# Editing a minibinder against a PaaI family thioesterase

The target is a PaaI family thioesterase from Gammaproteobacteria: MTQNNRNPVASLADPGCTVEMGFREVLGFEVEEWAKDWAVLSLQLNQSHLNRNGFVHGGVIMSLMDSACGLCGVYCALPGHVRRCLTVSMNTQFISPARDGSLRVEARMVSRGRRMFFAEARVFTGDVLVATGSGTLRYVGEGGDERGTPLQLES

The starting design is a 69-residue minibinder: GITREQQRQLINAEMDVFGEPFGAPETAEQVRAQIEILLGKSPKAREFLRRAAAILPDNPDLAELAARN

Predicted starting complex, target first:
Amino acid sequence: MTQNNRNPVASLADPGCTVEMGFREVLGFEVEEWAKDWAVLSLQLNQSHLNRNGFVHGGVIMSLMDSACGLCGVYCALPGHVRRCLTVSMNTQFISPARDGSLRVEARMVSRGRRMFFAEARVFTGDVLVATGSGTLRYVGEGGDERGTPLQLES
Amino acid sequence: GITREQQRQLINAEMDVFGEPFGAPETAEQVRAQIEILLGKSPKAREFLRRAAAILPDNPDLAELAARN
């Protein structure tokens, strides 16, 4: 591995490349809070998150909201169980630009059914509201059951 | 129970090691029970165990489990 500050994601063309690195590792966000109907993520900003004008890409902001909305709806209290969902739609209002420091996204459940749920998210930099959004998400498989399913490990 | 900071660290360790979160554990006993199940099924479980033991350094059952694996 050459010494540099690049994103650790390996090229799919490299020998020994794996696709196990998920979008979370690529984007670099951390989960700050996860509870029933609630999730908070943070992202320490770096150059890879910025557009050519030095502001955070709208896609980064949308990705944080999408991730937080999904996480808030798939909370499972049973250790080792998972719930999964897919985004159907995500509406976003970009309110103020962000450029450095960190982002914090907060998502909450608005309404939940057996097969789908609706969530809202807000993105902040410090005390400044950067964006708001709302999402419609669909549970996958047994994701609508709050007990989820055991994590399946294939190795 | 475990602290909120420890829970945060465990959730992120789940995401780092397994690629998805699968628990928001509230007790060290829940963490240990899950790890014991996973140790029979995946080499990734040993890496998660090492991280969990570091996050919960005062838990003797996790420390012993980590030493055995």

The site spans a target strand (Glu30 to Trp34), the nearby helical Arg24, a loop region from Tyr75 to Arg84, and two leucines near the C-terminus, Leu151 and Leu153. The binder's first helix lies against the strand, with binder Arg8 and Asp16 forming salt bridges to target Glu30 and Arg24. In the following loop, binder Glu20 pairs with target Arg84, while binder Pro21 and Phe22 rest on target Trp34 and Leu151, respectively.

All structures and binding effects here are computed, and none has been measured. Each candidate is compared with the parent sequence, the best design up to that point.

## Q34E

With Q34E, computed binding goes down sharply. Binder Gln34, in the second helix, only grazes target Pro79 and Gly80, and the glutamate version has no reliable pose. A negative charge may be unwelcome beside this loop's backbone carbonyls, but that is an inference.

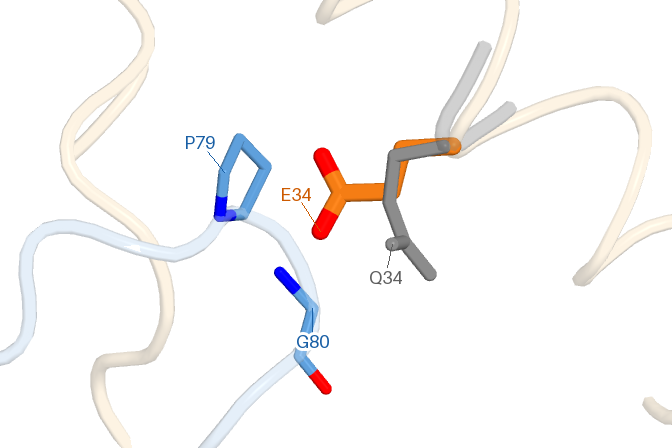
Q34E beside target Pro79 and Gly80, with the old side chain gray, the new one orange and target residues blue. In every panel, a dashed line is a polar contact in that particular model; only those that persist from model to model count as bonds in the text.

## N12H + E20W

This pair is predicted to weaken binding greatly. Binder Asn12 hydrogen-bonds to target Arg24 and the Val31 backbone, while binder Glu20 pairs with target Arg84. Histidine changes the hydrogen-bonding geometry and tryptophan removes the charge. No dependable pose emerges, and either edit could be responsible.

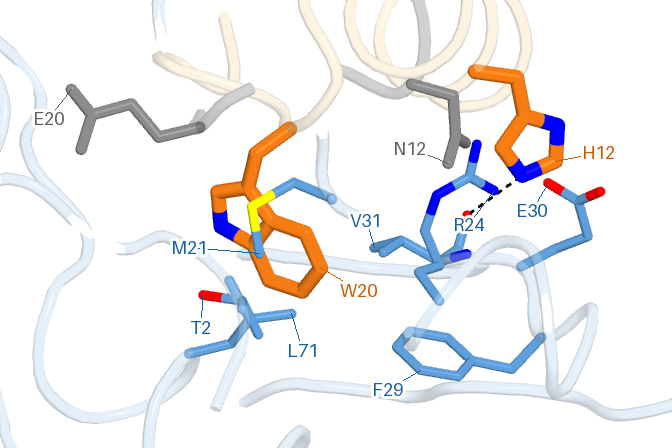
N12H and E20W, with target residues including Arg24, Glu30 and Val31.

## N12I + E20D

The candidate carrying N12I + E20D scores far below the parent sequence, and its placement is uncertain. Isoleucine cannot make the side-chain hydrogen bonds of binder Asn12. Aspartate keeps the charge of binder Glu20 but may be too short to reach target Arg84. Their effects cannot be separated.

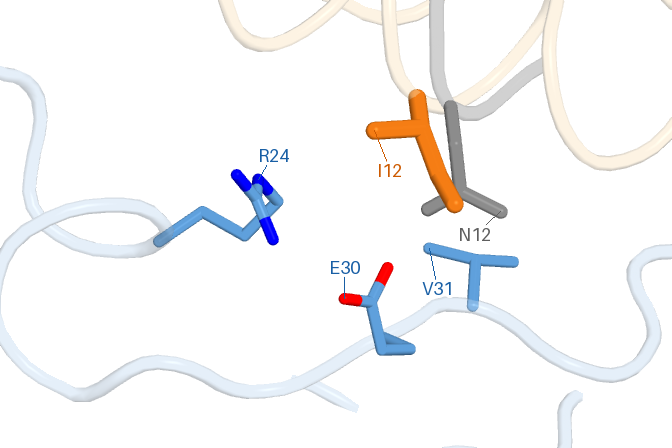
N12I with target Arg24, Glu30 and Val31.

## G23S

Predicted affinity increases with G23S. Binder Gly23, in the loop after the first helix, just brushes target Trp34 and Cys76, whereas serine packs against target Ala77. Binder Met15, Phe22 and Ala24 gain contact with target Phe29, Leu153 and Trp34, respectively, although binder Phe22 loses its backbone hydrogen bond to target Gly80.

A small side chain may fill spare room and restrain the flexible loop. The edit enters the parent sequence.

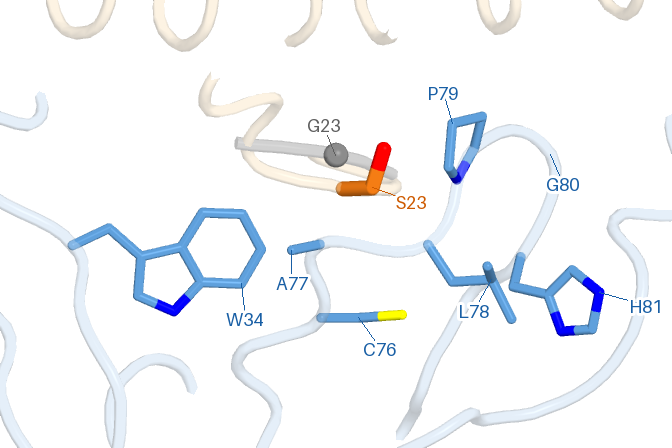
G23S with target Trp34 and the stretch from Cys76 to His81.

## F22Y + N69Q

The candidate with F22Y + N69Q is expected to be a stronger binder. Binder Phe22 lies on target Leu151 and Leu153; tyrosine keeps that aromatic packing and also reaches target Val82. Binder residue 69, at the C-terminus, has no lasting target contact in either form, so tyrosine is the likelier contributor, though it is not tested alone.

Both edits are carried forward, even though binder Ser23 leaves target Ala77 and binder Asn12 loses its hydrogen bond to target Arg24.

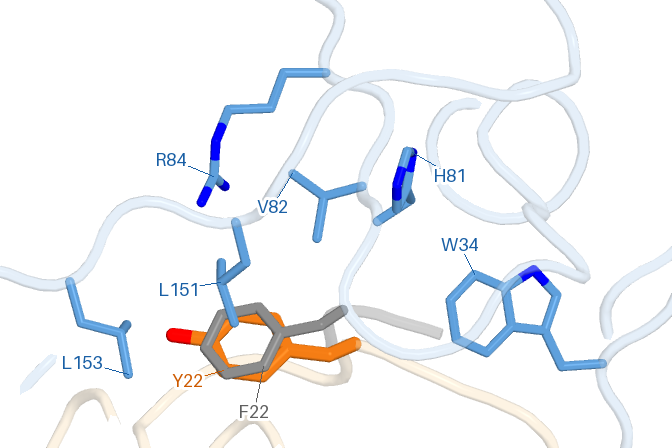
F22Y among target residues including Val82, Leu151 and Leu153.

## E14F

E14F sends computed binding far down. Binder Glu14, in the first helix, makes no steady target contact, and phenylalanine reaches target Leu151. However, binder Met15, Tyr22 and Ala24 lose their packing on target Phe29, Leu153 and Trp34, respectively. The new ring seems to gain its contact at the expense of the existing fit, so Glu14 stays.

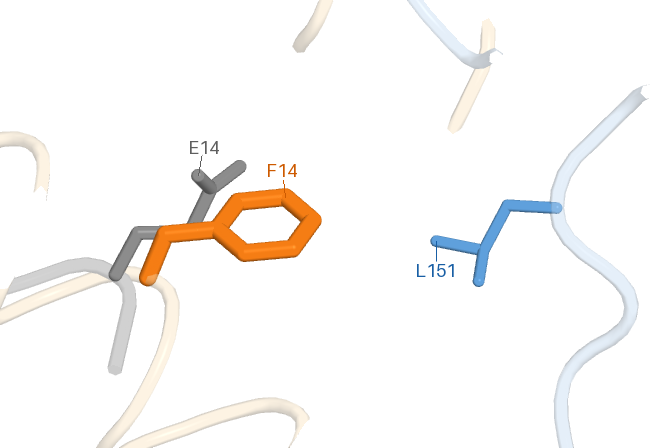
E14F next to target Leu151.

## Q34L

Q34L is predicted to weaken binding substantially. In the current parent sequence, binder Gln34 hydrogen-bonds to the backbone of target Gly80. Leucine packs on target Pro79 but cannot make that bond, and binder Lys41 also loses its hydrogen bond to target Leu151. Together with the glutamate result, this suggests a need for a neutral hydrogen-bond donor, which neither replacement supplies.

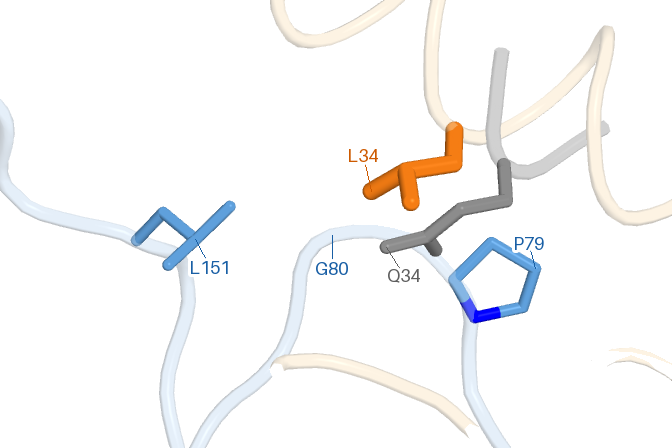
Q34L with target Pro79, Gly80 and Leu151.

## P57S

Predicted affinity decreases steeply with P57S. Neither proline nor serine at this binder loop position contacts the target steadily, yet the pose shifts, and binder Gln34 and Lys41 lose their hydrogen bonds to the target backbone. Proline restricts backbone motion, so it may support the interface indirectly by holding the binder's shape. It is retained.

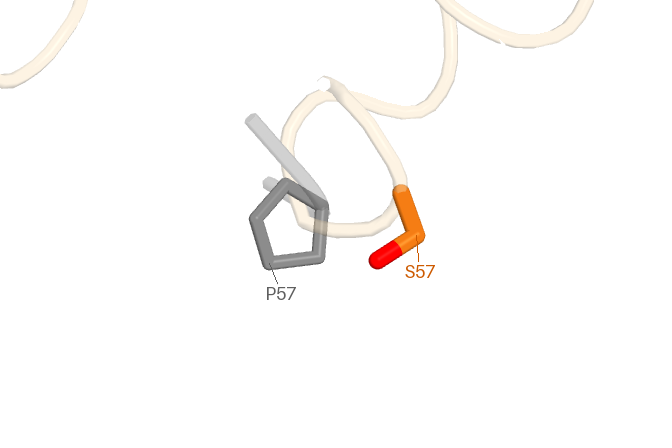
P57S, with no target residue near enough to be drawn.

## Q7R + K41A

This candidate scores below the parent sequence. Binder Gln7 has no steady partner, and arginine there hydrogen-bonds to the backbone of target Trp34. Alanine at binder position 41 still touches target Leu151 and Leu153 but lacks lysine's hydrogen bond to the Leu151 backbone. Binder Phe18 and Tyr22 also leave target Leu153. The losses around the leucines may outweigh the new bond, though neither edit is isolated.

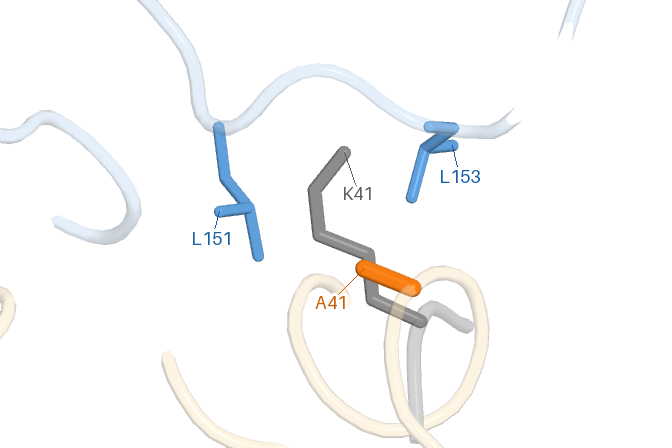
K41A with target Leu151 and Leu153.

## I35F + P57S

Computed binding goes down a long way with I35F + P57S. Neither binder position has a steady target contact before or after, but the pose moves and binder Gln34 loses its bond to target Gly80. P57S alone produces a large predicted loss, so this says little about phenylalanine in the second helix, except that it offers no rescue.

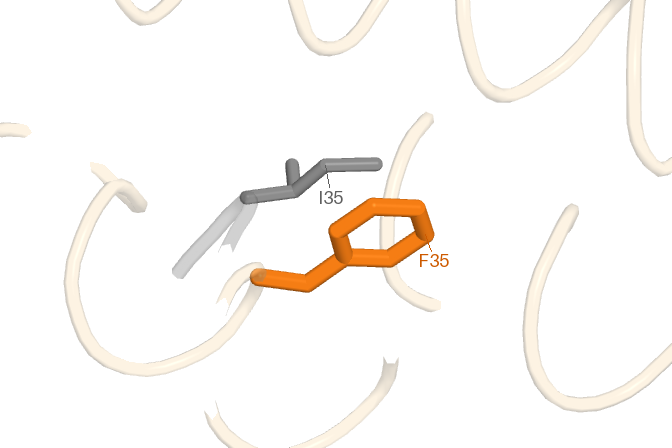
I35F, with no target residue within drawing range.

## R8L + K44R

R8L + K44R is expected to give a much weaker binder. Leucine keeps the packing of binder Arg8 on target Glu32 but gives up the salt bridge to target Glu30. In the third helix, binder residue 44 goes from no steady contact to a salt bridge with target Glu20, and the pose shifts. The new charge pair apparently does not compensate, although the cost cannot be assigned to one edit.

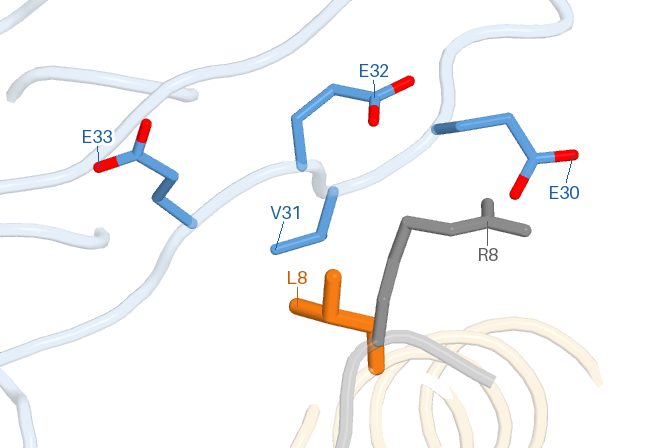
R8L beside the target stretch from Glu30 to Glu33.

## E14F + K41A

Together, these edits score far below the parent sequence. Binder Phe14 again reaches target Leu151, while binder Ala41 loses lysine's hydrogen bond and packing there, keeping only target Leu153. The binder shifts, and its Ile11 comes off target Trp34. Since E14F fares very poorly alone, alanine's share remains unclear.

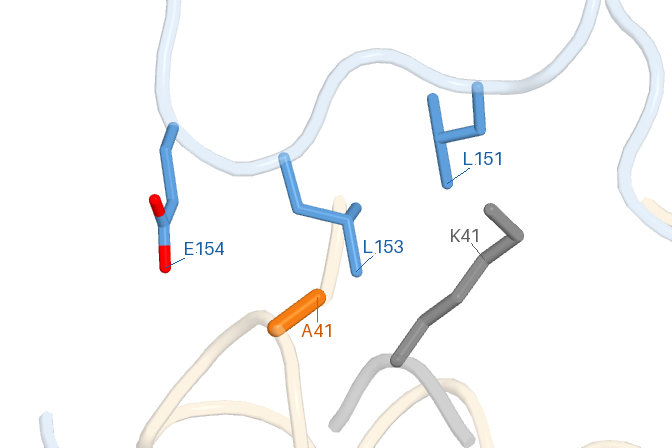
K41A with target Leu151, Leu153 and Glu154.

## A33F

With A33F, predicted affinity decreases. Alanine and phenylalanine at this position in the binder's second helix both pack on target Pro79, and binder Asn12 even regains its hydrogen bond to target Arg24. The contacts do not explain the decline, and Ala33 stays.

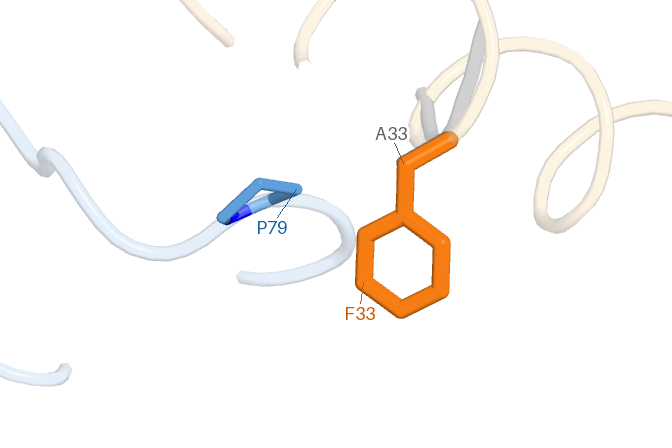
A33F against target Pro79.

## S23R

S23R is predicted to weaken binding severely. Binder Ser23 now only skims target Trp34, and arginine leaves the complex without a trustworthy pose. Given that serine improves on glycine, there may be room here for a small side chain but not a long, charged one.

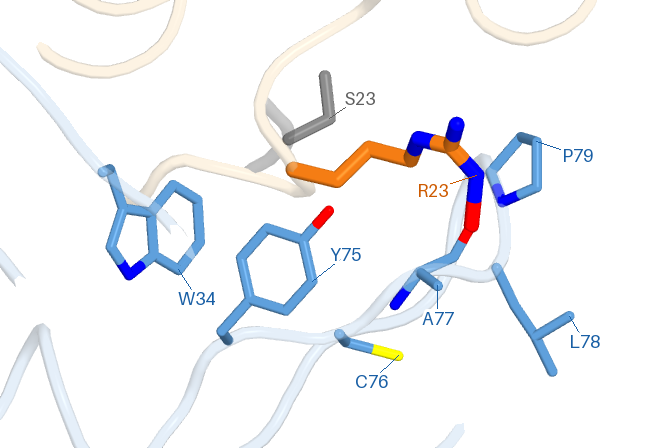
S23R with target Trp34 and the loop from Tyr75 to Pro79.

## E14F + Q34L

Computed binding goes down heavily for this combination, as for each edit separately. Binder Phe14 adds its contact with target Leu151, while binder Leu34 loses glutamine's hydrogen bond and hardly meets target Gly80. Binder Tyr22 now bonds to target Gly80 but leaves target Val82 and Leu153, apparently a poor exchange.

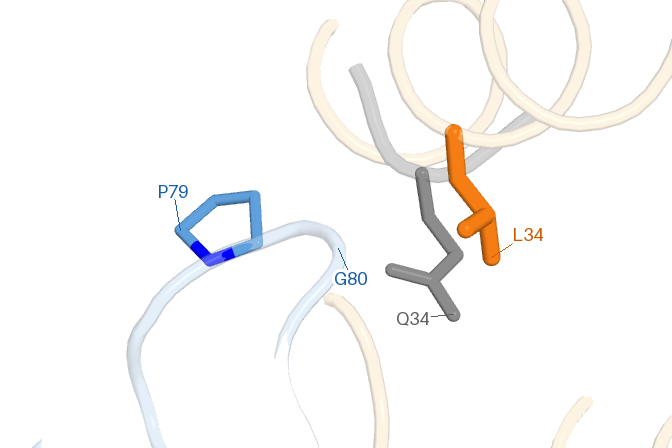
Q34L near target Pro79 and Gly80.

## I37M + L38A

The candidate with I37M + L38A is expected to be a far weaker binder. Binder Ile37 packs on target Pro79 and Gly80, which the more flexible methionine only grazes. Binder Leu38 lightly touches the two target leucines, and in the shifted pose alanine packs on Leu153. Binder Ala33 also loses target Pro79. The second helix may sit less well, through either edit or both.

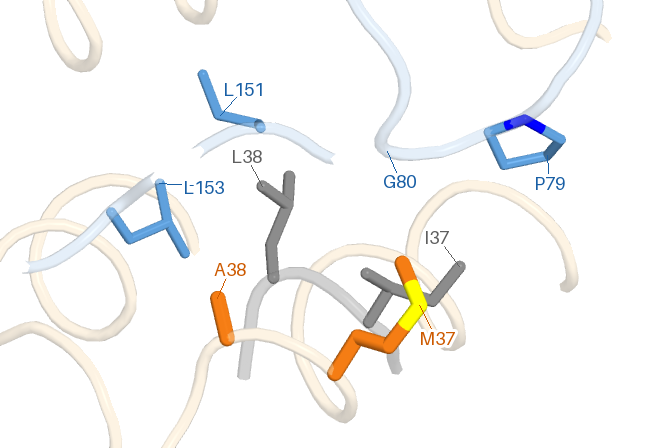
I37M and L38A with target Pro79, Gly80, Leu151 and Leu153.

## V17L + K44R

Predicted affinity decreases greatly with V17L + K44R. Binder residue 17, in the first helix, has no steady target contact as valine or leucine, and binder Arg44 adds only a glancing contact with target Arg6. The pose shifts and binder Phe18 leaves target Leu153. Both edits are conservative, and the contacts offer little explanation for so large a change.

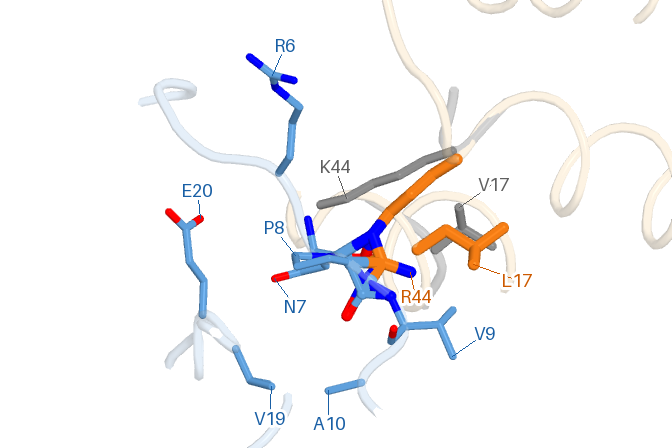
K44R and V17L, with target residues including Arg6 and Glu20.

## The resulting design

The best design carries G23S + F22Y + N69Q: GITREQQRQLINAEMDVFGEPYSAPETAEQVRAQIEILLGKSPKAREFLRRAAAILPDNPDLAELAARQ

It scores far above the starting design, and its interface is predicted with confidence.

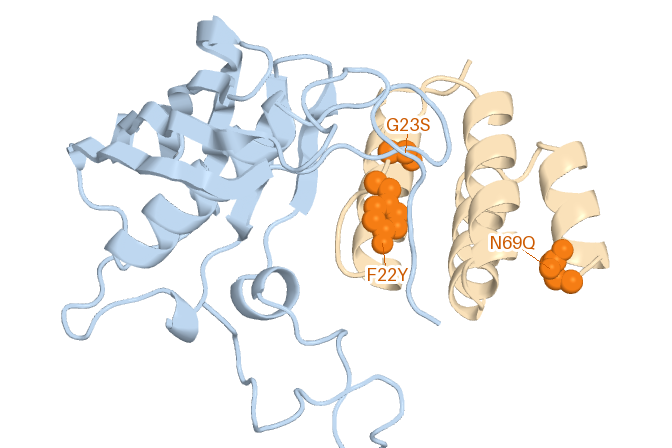
The final complex, with the target pale blue, the binder pale orange and side chains that differ from the start as orange spheres.

## What this target wants from a binder

The predictions favor nonpolar packing framed by well-placed polar groups. Binder Ile11 and Met15 cover target Val31, and binder Ile11, Pro21 and Ala24 meet target Trp34. Binder Arg8, Asp16 and Glu20 supply charges complementary to target Glu30, Arg24 and Arg84, while binder Asn12 bonds to the target Val31 backbone. These polar roles rest on the modelled structure and, apart from Asp16, on paired edits.

In the binder's loop, the predictions favor an aromatic ring at position 22, with tyrosine spanning target Val82, Leu151 and Leu153, and a small serine at 23. In its second helix, they favor alanine at 33 and isoleucine at 37 against target Pro79, a neutral donor at 34 for the target Gly80 backbone, and probably lysine at 41 for the target Leu151 backbone.

They disfavor phenylalanine at binder positions 14 and 33, arginine at 23, glutamate or leucine at 34, and serine in place of Pro57. An added contact is not enough: many lower-scoring candidates gain one while disturbing the packing around target Leu153 or the hydrogen bonds to the target backbone.